# Shaping a nanobody against a DUSAM domain-containing protein

We began with a nanobody of 115 residues, modelled with its loops lying across the helices and the N-terminal stretch of a DUSAM domain-containing protein from Cystobacterineae.

The starting nanobody: QLQLVESGGGLVQAGGSMRLSCAASRNIDLFTMGWHRQAPGKQRELVAKIRVRKPTYADSVKGRFTISRDNTKNTVYLQMNSLKVEDTAVYYCAASFILTKEDYWGQGTQVTVSS

The target, possibly one domain of the full protein: MADELEWEPVRALARRVREGERLTLTAEVREMLERTAPEVGIGKADAAAALATAEKAEALLLECARRIKEGSDRIVDALYRAKRHRKAGDFDSARQEMREVLAIEVVPLYREIAEGQLEDMAEEP

Predicted complex (target, then binder):
Amino acid sequence: MADELEWEPVRALARRVREGERLTLTAEVREMLERTAPEVGIGKADAAAALATAEKAEALLLECARRIKEGSDRIVDALYRAKRHRKAGDFDSARQEMREVLAIEVVPLYREIAEGQLEDMAEEP
Amino acid sequence: QLQLVESGGGLVQAGGSMRLSCAASRNIDLFTMGWHRQAPGKQRELVAKIRVRKPTYADSVKGRFTISRDNTKNTVYLQMNSLKVEDTAVYYCAASFILTKEDYWGQGTQVTVSS
Repeated sequence: MADELEWEPVRALARRVREGERLTLTAEVREMLERTAPEVGIGKADAAAALATAEKAEALLLECARRIKEGSDRIVDALYRAKRHRKAGDFDSARQEMREVLAIEVVPLYREIAEGQLEDMAEEP
Repeated sequence: QLQLVESGGGLVQAGGSMRLSCAASRNIDLFTMGWHRQAPGKQRELVAKIRVRKPTYADSVKGRFTISRDNTKNTVYLQMNSLKVEDTAVYYCAASFILTKEDYWGQGTQVTVSS
């Protein structure tokens, strides 16, 4: 769908770099990193500075991929624990799981998910 | 594995209203849900989508159509008001898993707007 975040290119390229490939900073890679950086909470000025060299661009790529993976694991685990709390009738602990995500999460999508969960749970005991 | 089944389509007069429903076979909390449409001879186009609680609309339907979701019923709705003949199309429910972008599609429901 048109409004979906396109992170698979970042994941794929980061995997290749972690397996030993050196990053070639092509126009396509530059565009991908410029688009992805704000989607994972990295400011435009910081992204531009990182694109000044291949080494810094590689670090930017790996940081984007790290934020995507760690944030995904974090929200999935928190949602699982929150669901268990709700089934047990402990709605305060369920809401707390989402608040703990928001305390450290910088990726806007993962923050949006946690915030939406809190809004949905605001009407529960 | 996510199955989507649309309902609520049919024939309606221009200026009228219609509500489409999309029933999902499982929980949709982590899916961006949406509606696309395809008129005869045209390419399929996005009509509306809702990521978590944030709706987005095509310019051609903004102000007339409203997307909503009821996650407790695994159901997504498209309220269509002030219908025009140009809204005539097959309407498809779509879902995209927020974390991996895997897409799922329904079979479609016909909406026909008569003048």

Numbering runs sequentially along each chain and follows no antibody scheme. Every structure and binding effect here came from computation, and none was measured.

On the helices, the binder's Leu30, Val52, Ile98 and Leu99 covered a nonpolar surface that included target Leu79, Leu109, Tyr110 and Ile113. Nearby, binder Arg51 and Arg53 paired with acidic side chains. At the target's N-terminus, Met1 nestled among the nanobody's loops and framework, while binder Lys49 and Lys101 met target Asp3 and Glu6.

Each design was compared with the baseline, meaning the best design up to that point, and only an improvement was carried forward.

## 1. L30I

By the calculations, L30I in CDR1 appeared to compromise binding. The binder's leucine had rested against target Leu79 and Ile113, and with isoleucine the nanobody could not be placed reliably. Isoleucine is just as greasy but branches closer to the backbone, so shape may have mattered here.

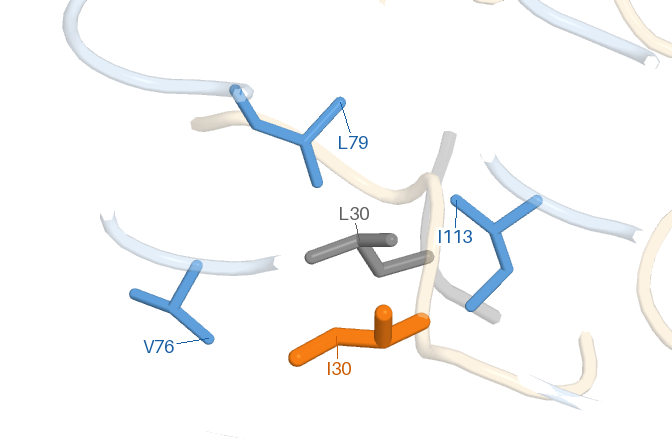
L30I, with the old side chain in gray, the new one in orange, and target Val76, Leu79 and Ile113 in blue. Here and below, any dashes link polar atoms that lie close in one sampled model; the text counts only contacts that most of the models share.

## 2. D29G

For the D29G design, also altered in CDR1, predicted binding was on par with the baseline. The aspartate had only grazed target Gln117, and glycine grazed both Gln117 and Asp120. Meanwhile, target Ile113 traded its contact with binder Leu30 for one with Ile98. The aspartate's side chain seemed dispensable, but with nothing gained, it stayed.

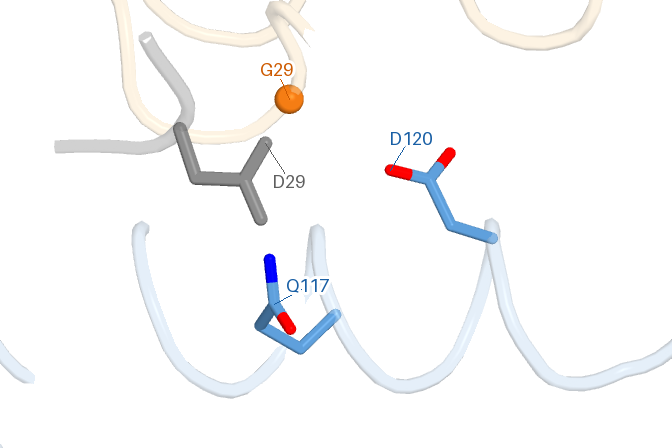
D29G beside target Gln117 and Asp120.

## 3. L30V

Our model estimated that L30V greatly diminished binding. It produced no trustworthy complex to inspect. Valine is a carbon shorter than leucine and branches early, so it plausibly could not span the distance from CDR1 to target Leu79 and Ile113.

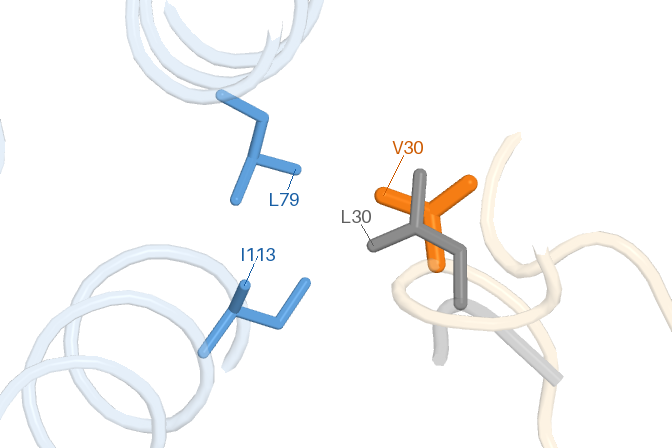
L30V with target Leu79 and Ile113.

## 4. L30N

The thing to know about L30N is that it was predicted to weaken the interaction severely. Again, the binding geometry was uncertain. Asparagine resembles leucine in outline but ends in a polar amide, which would find no hydrogen-bond partner in the side chains of target Leu79 and Ile113. The site probably needed nonpolar character as well as shape.

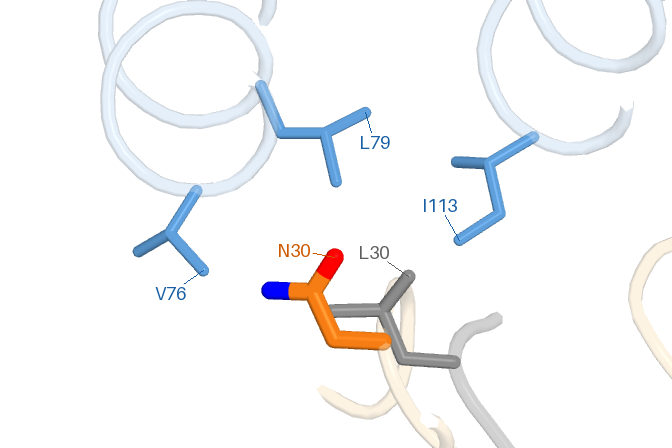
L30N near target Val76, Leu79 and Ile113.

## 5. V52Y

V52Y, in CDR2, was evaluated for its effect on binding, and the prediction was unfavorable. Valine had fitted against target Glu112 and Ile113, whereas the tyrosine design found no convincing position. A large ring with a polar tip may have been hard to accommodate so close to the helix.

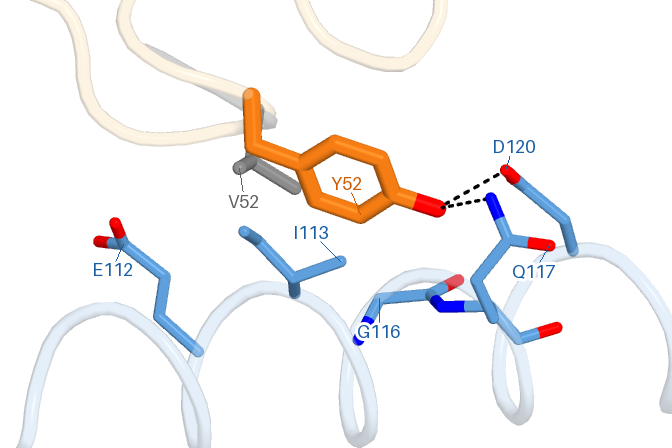
V52Y facing target Glu112, Ile113, Gly116, Gln117 and Asp120.

## 6. R51I, I98V and K101R

As modelled, R51I in CDR2, together with I98V and K101R in CDR3, appeared to compromise binding badly. Binder Arg51 and Lys101 had formed salt bridges with target Glu112 and Glu6, and Ile98 had leaned on target Leu109. Removing a charge and shortening a nonpolar side chain could both have hurt, but with simultaneous replacements and no dependable structure, the blame could not be assigned.

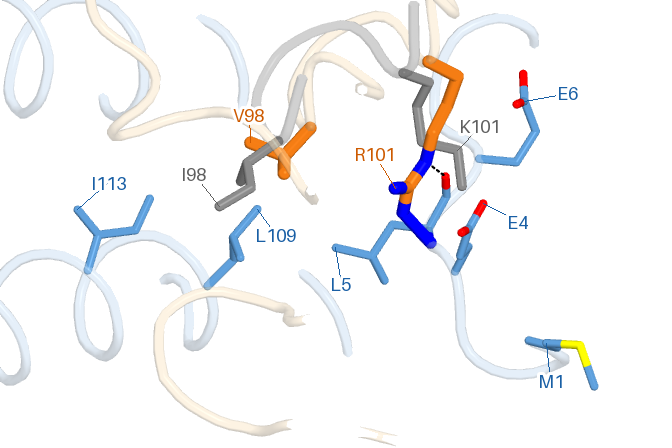
K101R and I98V with target Met1, Glu4, Leu5, Glu6, Leu109 and Ile113.

## 7. L30D, L99I and D103R

This design combined L30D in CDR1 with L99I and D103R in CDR3, and its computed binding was far weaker than the baseline's. Binder Leu99 had touched target Tyr110 and made a backbone hydrogen bond to Arg11, while binder Asp103 had only brushed target Met1. The new complex was too uncertain to read. A charge at position 30, facing target Leu79 and Ile113, was a natural suspect, though this design did not isolate it.

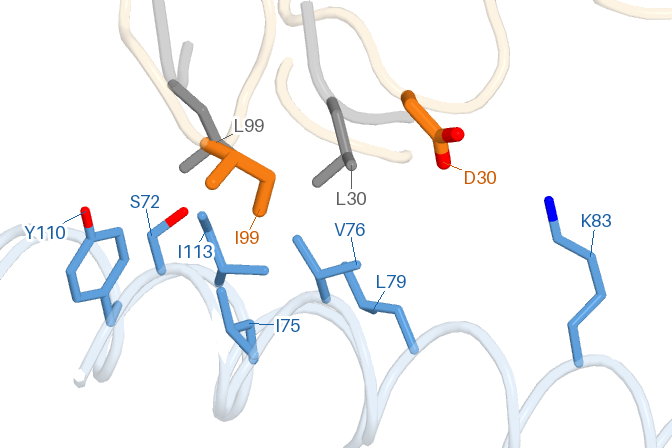
L99I and L30D among target residues including Val76, Leu79, Tyr110 and Ile113.

## 8. K49H

The model estimated that K49H, in CDR2, reduced binding. Lysine had lain against target Met1 and formed a salt bridge with Asp3. No reliable arrangement emerged with histidine, which is shorter and mostly uncharged at neutral pH, and so was probably a poorer partner for this acidic stretch.

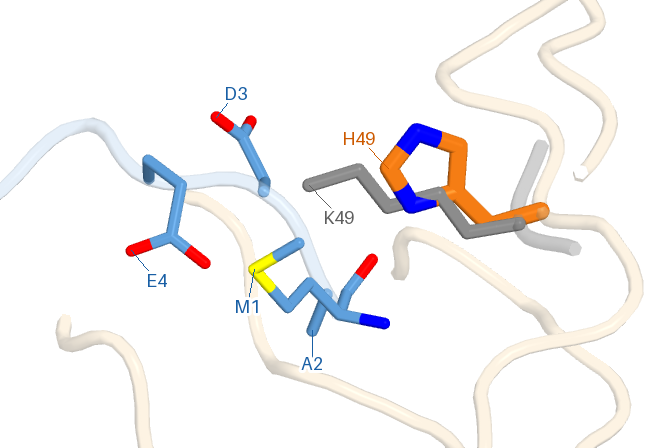
K49H beside target Met1, Ala2, Asp3 and Glu4.

## 9. R53K

The point about R53K, in CDR2, is that it strengthened the predicted interaction, giving us a new baseline. Arginine had formed salt bridges with target Glu119 and Asp120. Lysine kept only the bridge to Asp120, while still lying along target Gly116 and Glu119. The positive charge remained a match for this acidic patch, but the contacts did not explain the gain.

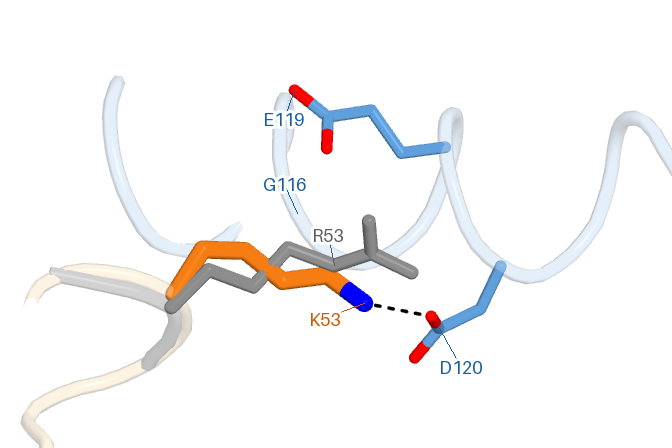
R53K against target Gly116, Glu119 and Asp120.

## 10. D29Q

When D29Q was assessed, the computed verdict was unfavorable. In the current baseline, binder Asp29 had a hydrogen bond to target Gln117. The longer, neutral glutamine instead touched and hydrogen-bonded to target Asp120, and binder Lys101 picked up a contact with target Asp3. Since glycine had been tolerated earlier, the extra length may have mattered more than the loss of aspartate.

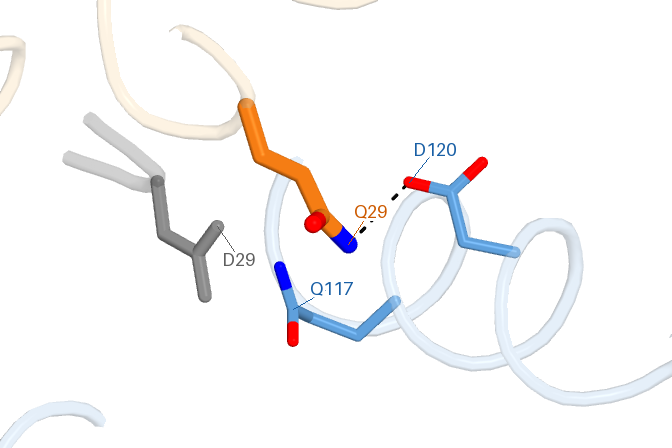
D29Q with target Gln117 and Asp120.

## 11. K101N

According to the prediction, K101N in CDR3 boosted binding, and it joined R53K in the baseline. Lysine had rested on target Glu6 and formed a salt bridge with it. Asparagine gave that up for a hydrogen bond to the backbone of target Leu5. Salt bridges exposed to water often contribute little, and a short amide may have held this loop at a lower cost in flexibility.

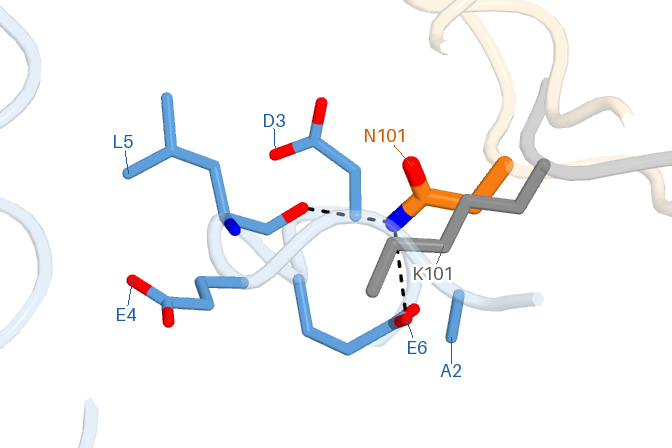
K101N alongside the target stretch from Ala2 to Glu6.

## 12. K54Y

Next came K54Y, in CDR2, whose modelled binding was much weaker than that of the baseline. Binder Lys54 had lain against target Glu112 in a salt bridge, but tyrosine made only glancing contact there. The bridge between binder Lys49 and target Glu4, present in this baseline, also disappeared. Both losses suggested that CDR2 relied on positive charge to engage the acidic surface.

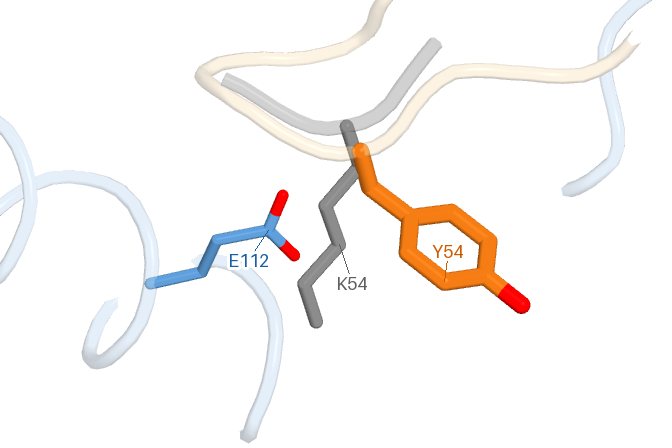
K54Y next to target Glu112.

## 13. D29E, K49R and D103E

Our model estimated that D29E, K49R and D103E, one in each CDR, together diminished binding. Binder Glu29 lost the hydrogen bond to target Gln117, merely skimming it and Arg86. Binder Arg49 paired with target Asp3 in place of Glu4 and left Met1. Binder Glu103 gave up a hydrogen bond to the Met1 backbone and sat near the like charge of target Glu4.

Binder Thr32, His36 and Ser96 also lost contact with Met1. Every replacement preserved charge while adding length, and together they apparently unseated the target's N-terminus.

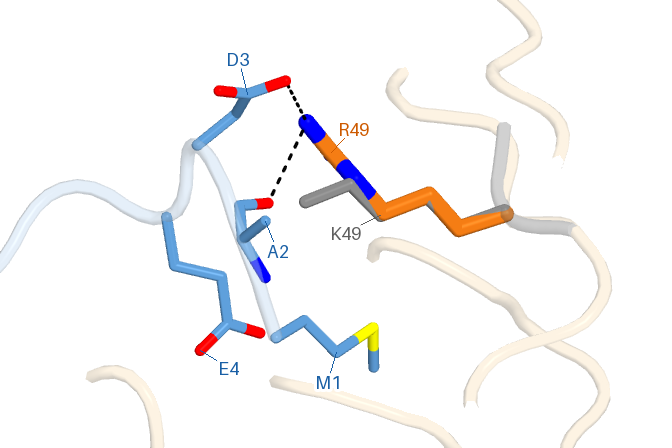
K49R near target Met1, Ala2, Asp3 and Glu4.

## 14. L30F, N101D and D103E

What to know about L30F, N101D and D103E is that together they sharply weakened the computed interaction. In the baseline, binder Leu30 had occupied its nonpolar patch, while Asn101 and Asp103 had hydrogen-bonded to the target backbone at Leu5 and Met1. The new design could not be positioned with confidence. A bulky ring in CDR1 and extra negative charge beside the target's acidic loop were both possible causes.

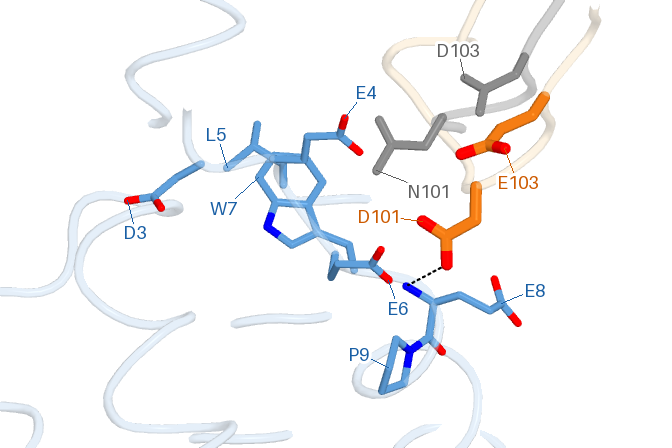
N101D and D103E along the target stretch from Asp3 to Pro9.

## 15. S96V

S96V, in CDR3, was evaluated, and the predicted effect on binding was favorable, so it entered the baseline. Serine had touched target Met1 and hydrogen-bonded to its backbone. Valine kept the contact without the hydrogen bond. Its nonpolar surface presumably suited methionine well enough to outweigh that loss.

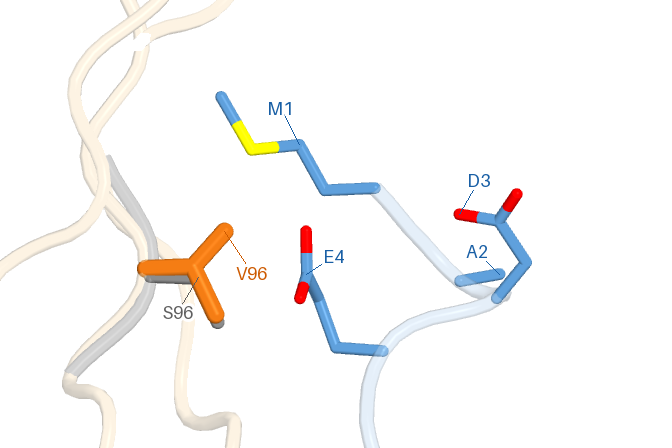
S96V with target Met1, Ala2, Asp3 and Glu4.

## 16. F31L, F97H and I98L

In the calculations, F31L in CDR1, with F97H and I98L in CDR3, appeared to improve binding, and all three were carried forward. Binder positions 31 and 97 had no lasting contact with the target before or after. At position 98, leucine shifted the contact from target Leu109 to Ile113.

Elsewhere, binder Asp29 lost its hydrogen bond to target Gln117, Lys49 its bridge to target Glu4, and Arg51 its contact with target Leu109. A better nonpolar fit or a change in loop shape might have compensated, but no single replacement could be credited.

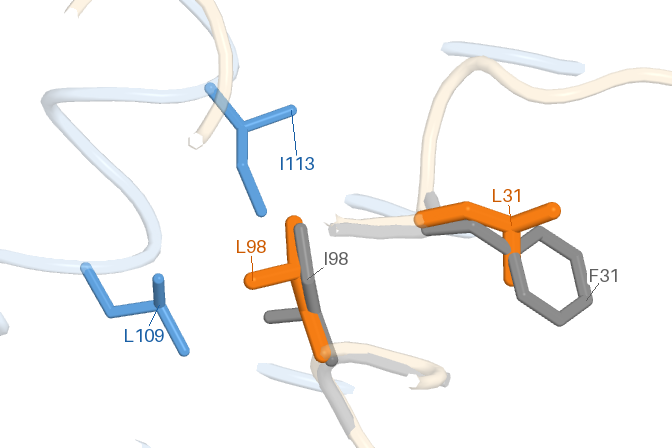
I98L and F31L with target Leu109 and Ile113.

## 17. R51Y

With R51Y, in CDR2, binding was expected to be far weaker than the baseline's. Arginine's salt bridge to target Glu112 vanished, and tyrosine lay against target Asp3 instead. Binder His36 and Val96 also came away from target Met1. The uncharged ring thus seemed to cost the nanobody its hold on both the helix and the N-terminus.

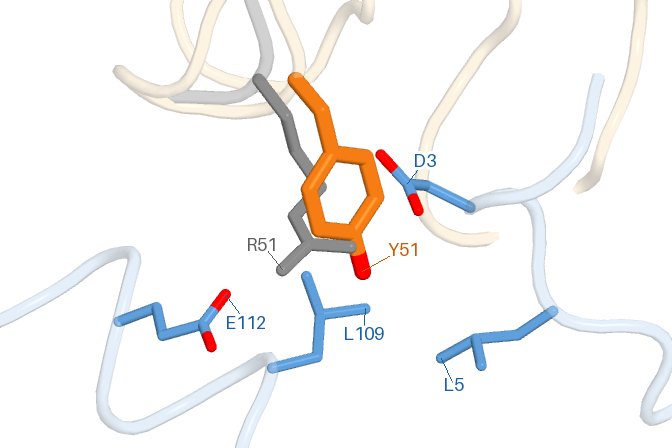
R51Y among target Asp3, Leu5, Leu109 and Glu112.

## 18. V52Q

The model estimated that V52Q, in CDR2, cut binding steeply. Glutamine kept valine's contacts with target Glu112 and Ile113 and even added a hydrogen bond to Gln117. However, binder Lys53 left target Gly116, and while binder Asn101 gained contact with target Glu4, Asp103 came close to that same negative charge. As with tyrosine, a larger, more polar side chain may have disturbed a close fit.

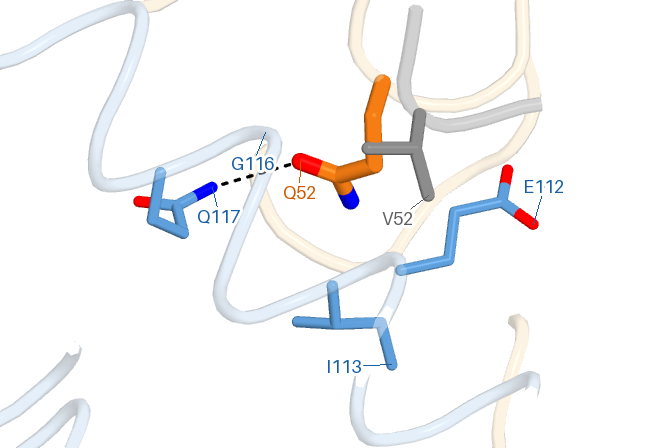
V52Q facing target Glu112, Ile113, Gly116 and Gln117.

## 19. L30D

The thing to know about L30D on its own is that it greatly weakened the predicted interaction. Where leucine had bridged target Leu79 and Ile113, aspartate made no sustained contact. Burying a carboxylate against hydrocarbon is costly, and the result supported our earlier suspicion of this replacement.

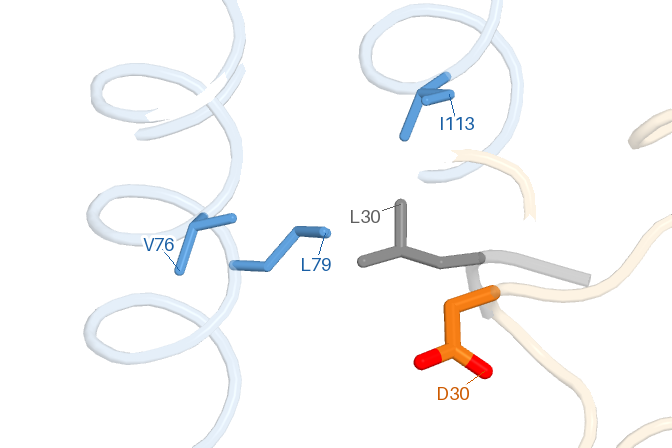
L30D near target Val76, Leu79 and Ile113.

## The resulting design and the target's preferences

The best design overall was design 16, carrying F31L, R53K, S96V, F97H, I98L and K101N. Its predicted binding was far better than the starting nanobody's, and its interface was modelled with confidence.

Its sequence: QLQLVESGGGLVQAGGSMRLSCAASRNIDLLTMGWHRQAPGKQRELVAKIRVKKPTYADSVKGRFTISRDNTKNTVYLQMNSLKVEDTAVYYCAAVHLLTNEDYWGQGTQVTVSS

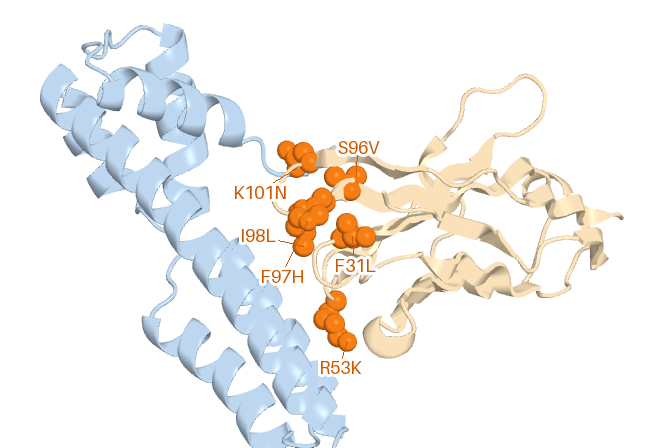
The whole final complex, with the target in pale blue, the binder in pale orange, and side chains that differ from the start as orange spheres.

So what did this target want? On its helices, the predictions favored nonpolar side chains of closely matched size: binder Leu30 against target Leu79 and Ile113, and compact Val52 against target Glu112 and Ile113. Binder Leu98 and Leu99 extended that surface over target Ile113 and Tyr110, although neither position was varied alone.

Around that core, they favored positive charge in CDR2, with binder Lys49, Arg51 and Lys53 meeting target Asp3, Glu112 and Asp120, respectively. Lysine was also preferred to tyrosine at binder position 54. At the target's N-terminus, they favored enclosing Met1 with binder His36, Lys49 and Val96, and holding the target's Leu5 backbone with a neutral asparagine at position 101.

The predictions argued against reshaping binder Leu30 or making it polar, enlarging Val52, and trading CDR2's positive charges for aromatic rings. Less certainly, since the evidence came from combined replacements, they also argued against longer or additional acidic side chains beside the target's acidic N-terminal loop.